# Variants of a minibinder against a Shewanella LON domain protein

The target was the ATP-dependent protease La (LON) domain protein from Shewanella.

Target sequence: MKLPLFPLPICLLPEGYTQLRIFEPRYKRLVAESLKSGDGFGLCMTSEEVNTLYPIGTLVHIIDFETLSDGMLGVSIEGKQRFILGDISVESDGLKRAQINLIDNWPAAPIHENEHYLSDMLQNILKEYPKHLQQYQAAQFDDIAWVCQRWLEILPIRSAEKYTCINALDHQLTLDLLRTVIK

Starting binder sequence: MNLTDEEVLEILIDFGKNKDKYSKEGKEEFHKILMWAIKNDENVIEIFSLLSDEHLSVLIKHFALLMPLVE

None of these binders was made or assayed; all structures and binding effects were predicted.

## Design 1: p.Leu65Val

The p.Leu65Val variant was predicted to engage the target about as strongly as its parent, the starting binder. In binder helix 4, Leu65 had only grazed target Tyr129, and valine made no lasting contact, so there was probably little to lose. The parent was retained.

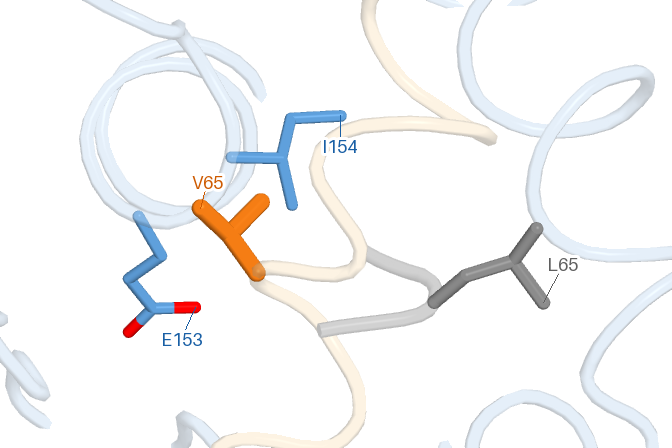
Close-up of p.Leu65Val near target Glu153 and Ile154, with the parent laid onto the new pose (old side chain gray, new orange, target residues blue). The close-ups each come from a single predicted structure, whose polar contacts are dashed; only those that persist from model to model count as bonds in the text.

## Design 2: p.Ile38Leu, p.Leu56Tyr and p.Ser57Ile

For predicted binding, p.Ile38Leu, p.Leu56Tyr and p.Ser57Ile were together highly detrimental. Binder Ile38, in helix 2, had rested on target Pro156, Ile157 and Arg158. In helix 4, Leu56 had met target Val181 and Ile182, while Ser57 skimmed target Met121 and Ile125. The variant could not be placed reliably. The larger side chains may have crowded the interface, but no single change could be blamed, and all were discarded.

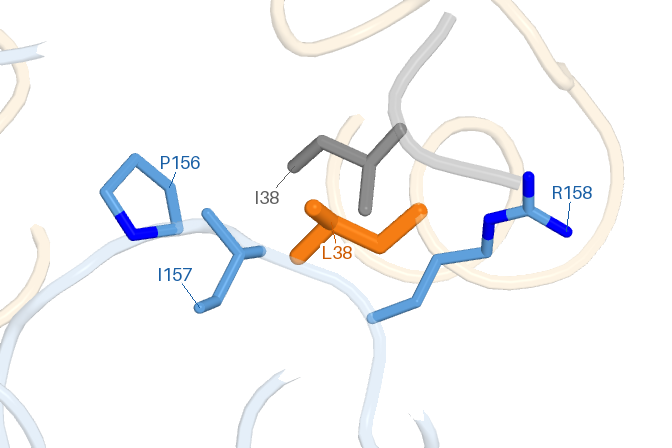
Close-up of p.Ile38Leu with target Pro156, Ile157 and Arg158.

## Design 3: p.Pro68Glu

Carrying p.Pro68Glu, the binder was expected to attach less firmly. Pro68, in the binder's terminal loop, had lightly touched target Thr18, Gln19, Leu20 and His132. The variant's pose was uncertain, but proline's rigidity may have helped to orient the loop. Proline was kept.

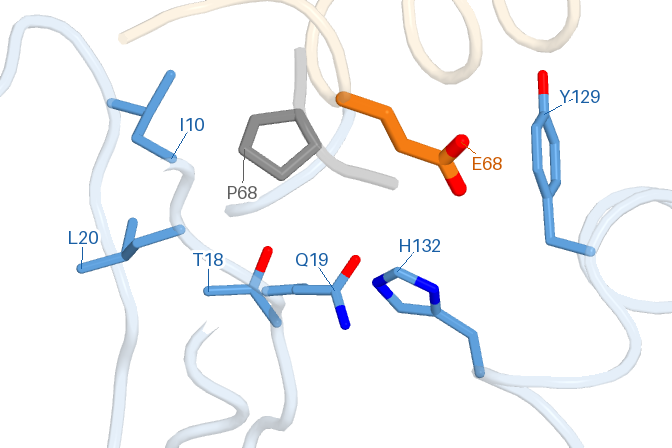
Close-up of p.Pro68Glu with target residues including Thr18, Gln19, Leu20 and His132.

## Design 4: p.Leu59Ser

With p.Leu59Ser, the modelled binder bound far less readily. Leu59 in binder helix 4 had only brushed target Pro156, and the variant gave no dependable pose, so contacts did not explain the size of the loss. A small polar residue may have destabilized the helix or its packing. The change was dropped.

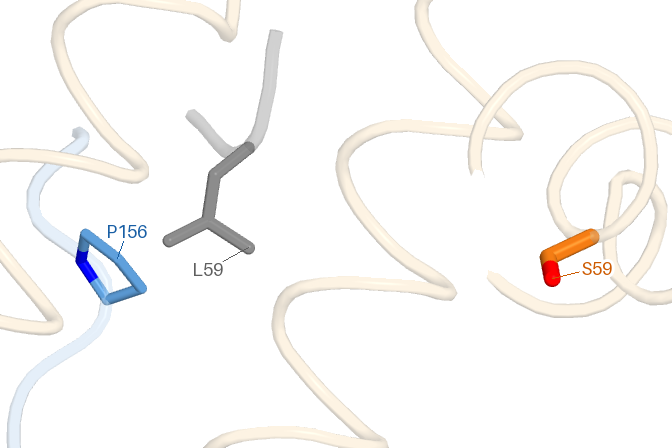
Close-up of p.Leu59Ser with target Pro156, the variant laid onto the parent's pose.

## Design 5: p.Ile45Lys, p.Ala64Trp and p.Leu69Asn

The variant combining p.Ile45Lys, p.Ala64Trp and p.Leu69Asn was predicted to engage the target less strongly than the parent. Binder Ile45, in helix 3, had lain against target Glu161 and Leu177, whereas binder Ala64 scarcely reached target Tyr129 and binder Leu69 had no regular partner. The new arrangement was unresolved. Added charge near the target leucine or added bulk at position 64 could have contributed, and none of the changes was kept.

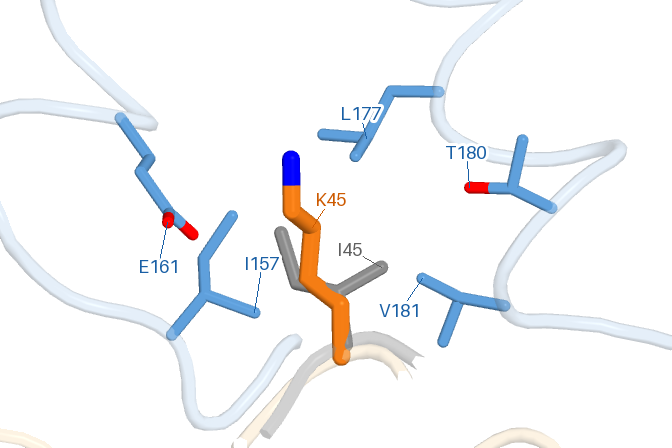
Close-up of p.Ile45Lys with target Ile157, Glu161, Leu177, Thr180 and Val181.

## Design 6: p.Lys61Phe and p.Leu65Phe

For computed binding, p.Lys61Phe with p.Leu65Phe was beneficial. Binder position 61 gave up its salt bridge to target Glu128, but the new ring lay against target Ile125, Glu128 and Tyr129. Binder Phe65 reached target Leu126, Tyr129, His132 and Ile154, where leucine had made only marginal contact with Tyr129. The added nonpolar packing apparently outweighed contacts lost by binder Asp53 and Leu56 at the target's C terminus. This design became the parent.

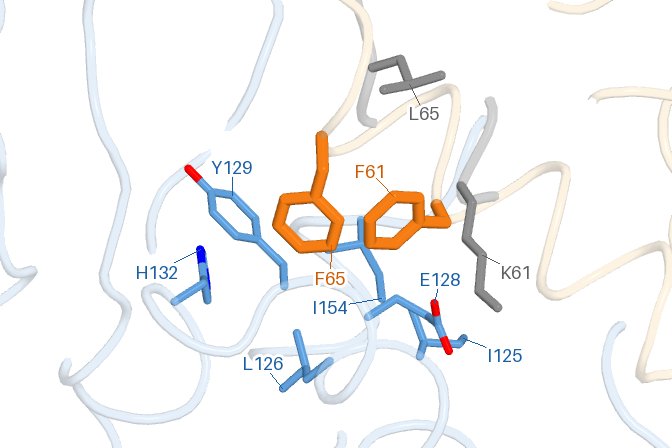
Close-up of p.Lys61Phe and p.Leu65Phe with target Ile125, Leu126, Glu128, Tyr129, His132 and Ile154.

## Design 7: p.Ser49Arg

Carrying p.Ser49Arg, the binder was predicted to attach much less firmly. Ser49 in binder helix 3 had sat against target Val181. No trustworthy pose emerged with arginine, whose long, charged side chain plausibly did not fit this close approach. Serine was retained.

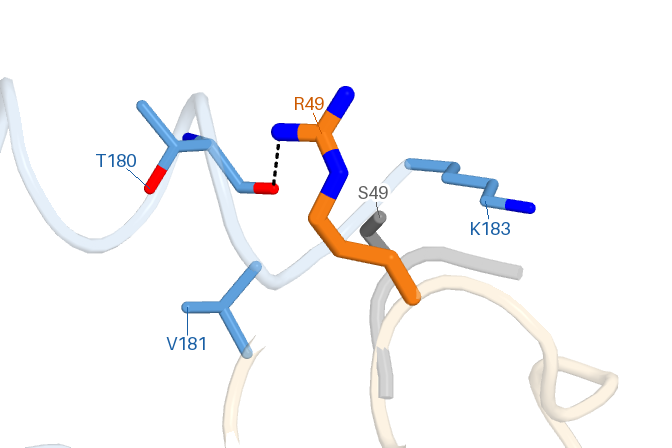
Close-up of p.Ser49Arg with target Thr180, Val181 and Lys183.

## Design 8: p.Ile60Tyr

After p.Ile60Tyr, the binder was expected to bind far less readily. Ile60 in binder helix 4 had nestled among target Ile125, Trp151, Ile154 and Pro156. Although the variant's placement was doubtful, this hydrophobic pocket probably could not accommodate a broad ring bearing a hydroxyl. The parent stood.

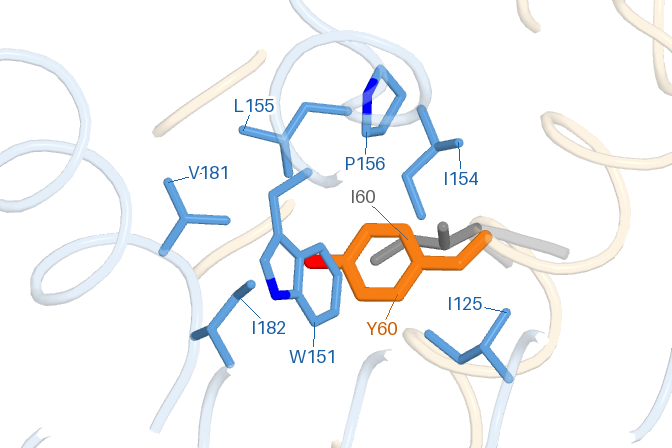
Close-up of p.Ile60Tyr with target residues including Ile125, Trp151, Ile154 and Pro156.

## Design 9: p.Asp53Arg

The p.Asp53Arg variant was computed to engage the target far more strongly than the parent. Asp53 in binder helix 4 had contacted only target Met121. Arginine added target Tyr117 and Ile182 and hydrogen-bonded to the backbone of target Lys183, while binder Leu56 regained target Val181 and Ile182. Arginine's length and hydrogen-bond donors likely let it span the target's helix and C terminus. The change was carried forward.

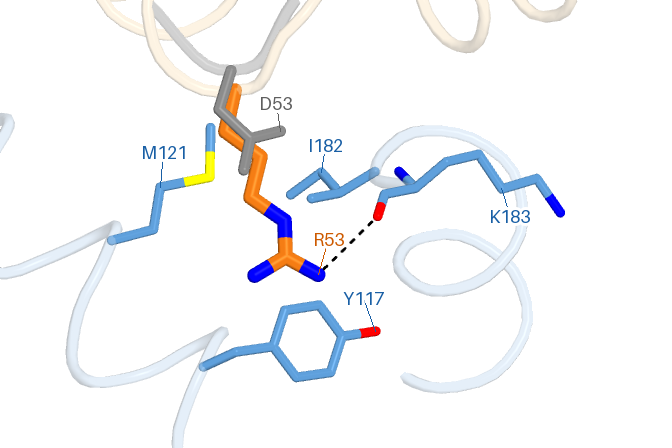
Close-up of p.Asp53Arg with target Tyr117, Met121, Ile182 and Lys183.

## Design 10: p.Phe63Tyr and p.Glu71Val

For modelled binding, the pairing of p.Phe63Tyr and p.Glu71Val was beneficial. Binder Tyr63 kept phenylalanine's contacts with target Ile154, Leu155 and Pro156. At the binder's tip, Glu71 had lain near the like-charged target Glu24; valine instead contacted target Phe6, Leu8 and Ile22 and formed backbone-to-backbone hydrogen bonds with target Arg21 and Glu24. Relief of repulsion and a better-seated loop offered a likely explanation, although neither change was examined alone. Both entered the parent.

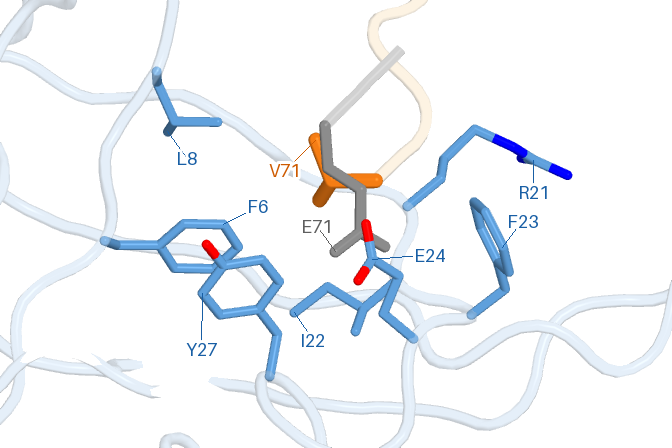
Close-up of p.Glu71Val with target residues including Phe6, Leu8, Arg21, Ile22 and Glu24.

## Design 11: p.Val44Leu, p.Leu59Val and p.Leu66Glu

Carrying p.Val44Leu, p.Leu59Val and p.Leu66Glu, the binder was expected to attach more firmly. None of these positions had consistently touched the target, and afterwards only Leu44 grazed target Pro156, so direct contacts did not explain the gain. Elsewhere, binder Leu34 picked up target Pro156, and binder Ile45 and Phe48 picked up target Val181, while a few other contacts lapsed. This suggested a subtle repacking of the helices. All three changes were kept.

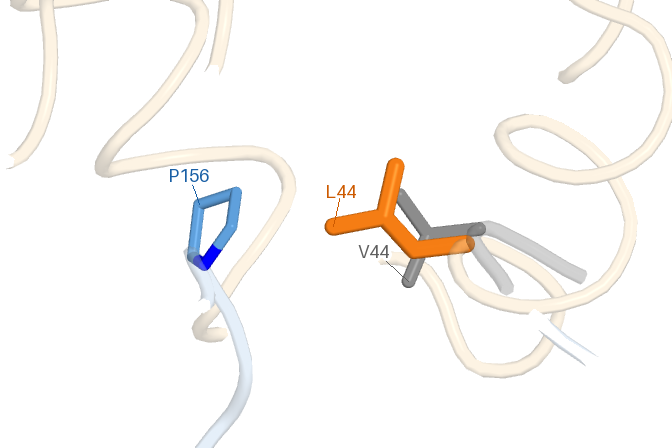
Close-up of p.Val44Leu with target Pro156.

## Design 12: p.Lys39Glu and p.Val71Tyr

With p.Lys39Glu and p.Val71Tyr, the binder was predicted to bind much as before. Lys39 in binder helix 2 had just reached target Arg158; glutamate made a backbone hydrogen bond to that residue but approached the like-charged target Glu48. Binder Tyr71 preserved valine's backbone bonds and exchanged target Ile22 for Pro9. The effects were perhaps small or offsetting, and neither change was adopted.

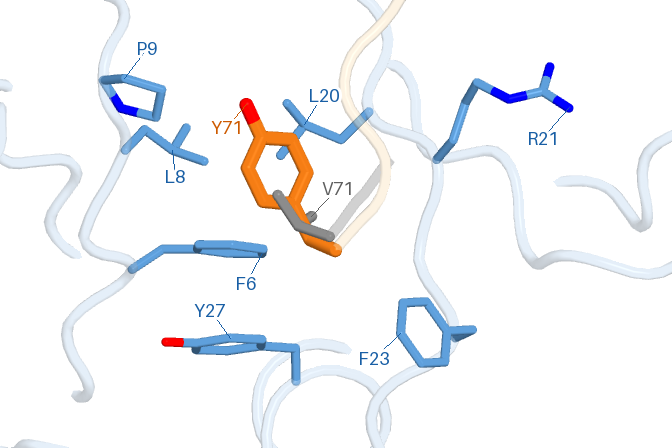
Close-up of p.Val71Tyr with target residues including Phe6, Leu8, Pro9 and Arg21.

## Design 13: p.Phe61Tyr and p.Tyr63Glu

The variant bearing p.Phe61Tyr and p.Tyr63Glu was computed to engage the target far less strongly than the parent. Binder Phe61 had covered target Ile125, Glu128 and Tyr129, and binder Tyr63 had covered target Ile154, Leu155 and Pro156. The new contacts could not be assigned with confidence. A carboxylate facing the latter, nonpolar stretch seemed the likelier cause, but its effect was not isolated. Both changes were rejected.

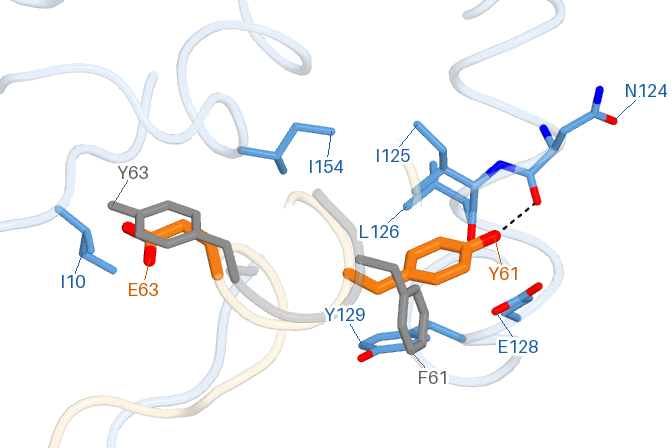
Close-up of p.Phe61Tyr and p.Tyr63Glu with target residues including Ile125, Glu128, Tyr129 and Ile154.

## Design 14: p.Lys17Glu and p.Phe48Leu

For predicted binding, p.Lys17Glu with p.Phe48Leu was roughly neutral. Position 17 in binder helix 1 made no persistent target contact with either charge. In helix 3, Phe48 had touched target Pro156 and Val181, and leucine held on to Pro156, suggesting that a smaller hydrophobic residue sufficed. The parent was left unchanged.

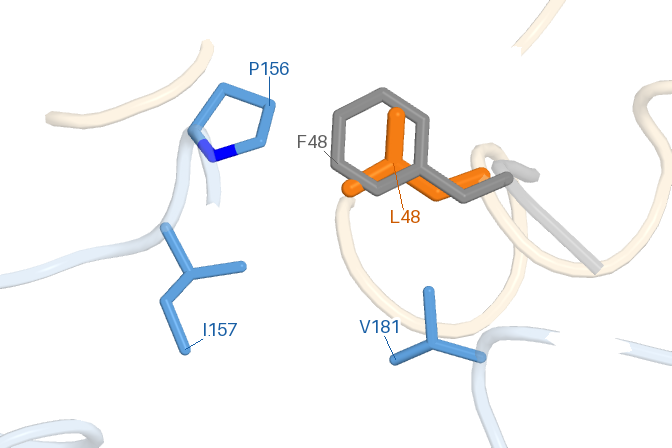
Close-up of p.Phe48Leu with target Pro156, Ile157 and Val181.

## Design 15: p.Phe61Lys and p.Val70Tyr

Carrying p.Phe61Lys and p.Val70Tyr, the modelled binder attached with about equal firmness. Binder Lys61 retained phenylalanine's partners and restored the salt bridge to target Glu128. Binder Tyr70, like valine, lay on target Arg21, Phe23 and Met72, so its larger ring apparently added little. Neither change was carried forward.

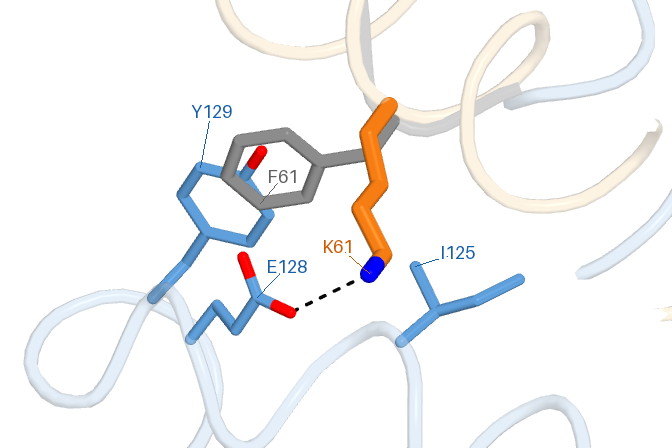
Close-up of p.Phe61Lys with target Ile125, Glu128 and Tyr129.

## Design 16: p.Ile60Met and p.Phe65Val

After p.Ile60Met and p.Phe65Val, the binder was expected to bind much less readily. Binder Met60 kept target Trp151 and Pro156 and gained Leu155, but lost Ile125 and Ile154. Binder Val65 kept target Tyr129 but no longer reached Leu126 or His132. Poorer filling at either site, or both, could have accounted for the decline. The pair was discarded.

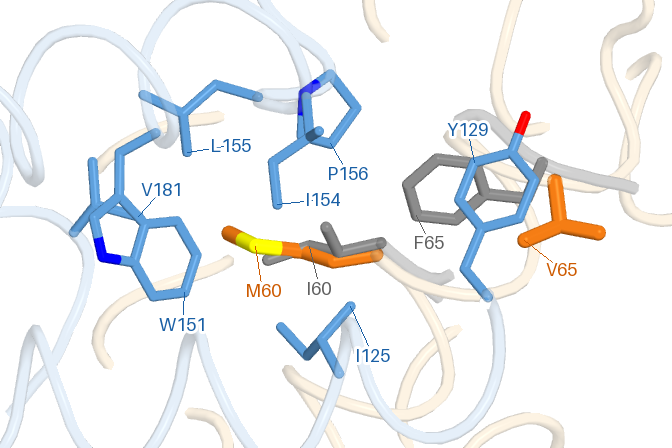
Close-up of p.Ile60Met and p.Phe65Val with target residues including Ile125, Tyr129, Trp151, Ile154 and Pro156.

## Design 17: p.Phe61Lys

The variant with p.Phe61Lys alone was predicted to engage the target about as strongly as the parent. Lysine lay along target Ile125, Glu128 and Tyr129, as phenylalanine had, and formed a salt bridge with Glu128. Its aliphatic stem and charge apparently made up for the ring. This pointed to binder Phe65 as the main contributor in design 6, although the surrounding sequence had since changed. Phe61 was retained.

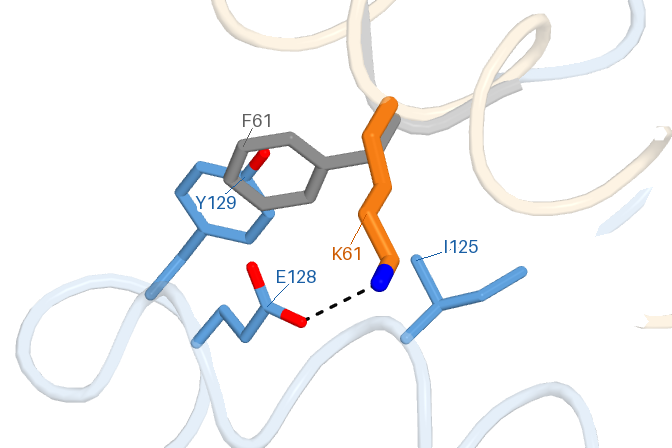
Close-up of p.Phe61Lys beside target Ile125, Glu128 and Tyr129.

## Final binder and target preferences

Design 11 was the best overall, with a confidently modelled interface and far better predicted binding than the starting binder. It carried p.Val44Leu, p.Asp53Arg, p.Leu59Val, p.Lys61Phe, p.Phe63Tyr, p.Leu65Phe, p.Leu66Glu and p.Glu71Val.

Final binder sequence: MNLTDEEVLEILIDFGKNKDKYSKEGKEEFHKILMWAIKNDENLIEIFSLLSREHLSVVIFHYAFEMPLVV

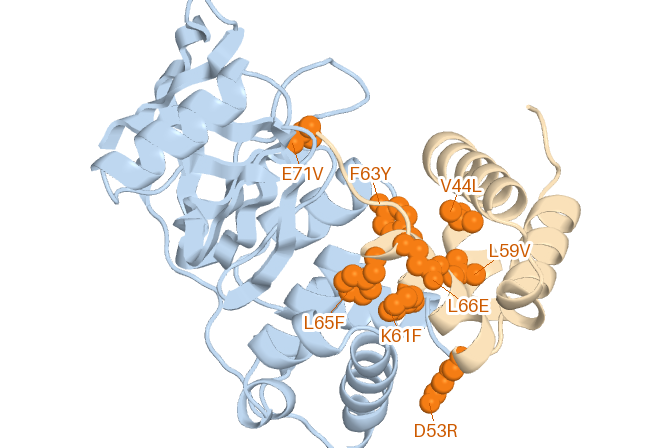
The whole final complex, with the target pale blue, the binder pale orange and side chains that differ from the start as orange spheres.

The predictions favored a largely hydrophobic interface centered on binder helix 4. They preferred isoleucine at position 60 against target Ile125, Trp151, Ile154 and Pro156, an aromatic ring at 63 over target Ile154 to Pro156, and phenylalanine at 65 against target Leu126, Tyr129 and His132. Arginine at 53, reaching the target's C terminus, gave the clearest gain from a single change. On the flanks, the favored binder placed Ile38 on target Pro156 to Arg158, a small serine at 49 beside target Val181, and an uncharged residue at 71 bonded through its backbone to target Arg21 and Glu24. Binder position 61 accepted phenylalanine or lysine, and positions 48, 70 and 71 appeared to tolerate the hydrophobic or aromatic alternatives tried.

In the binder, the predictions disfavored arginine at 49, tyrosine at 60, serine at 59 in place of an aliphatic residue, and glutamate in place of Pro68. On the less direct evidence of combined changes, they also argued against charge at 45 or 63, extra bulk at 56, 57 or 64, and methionine at 60 paired with valine at 65.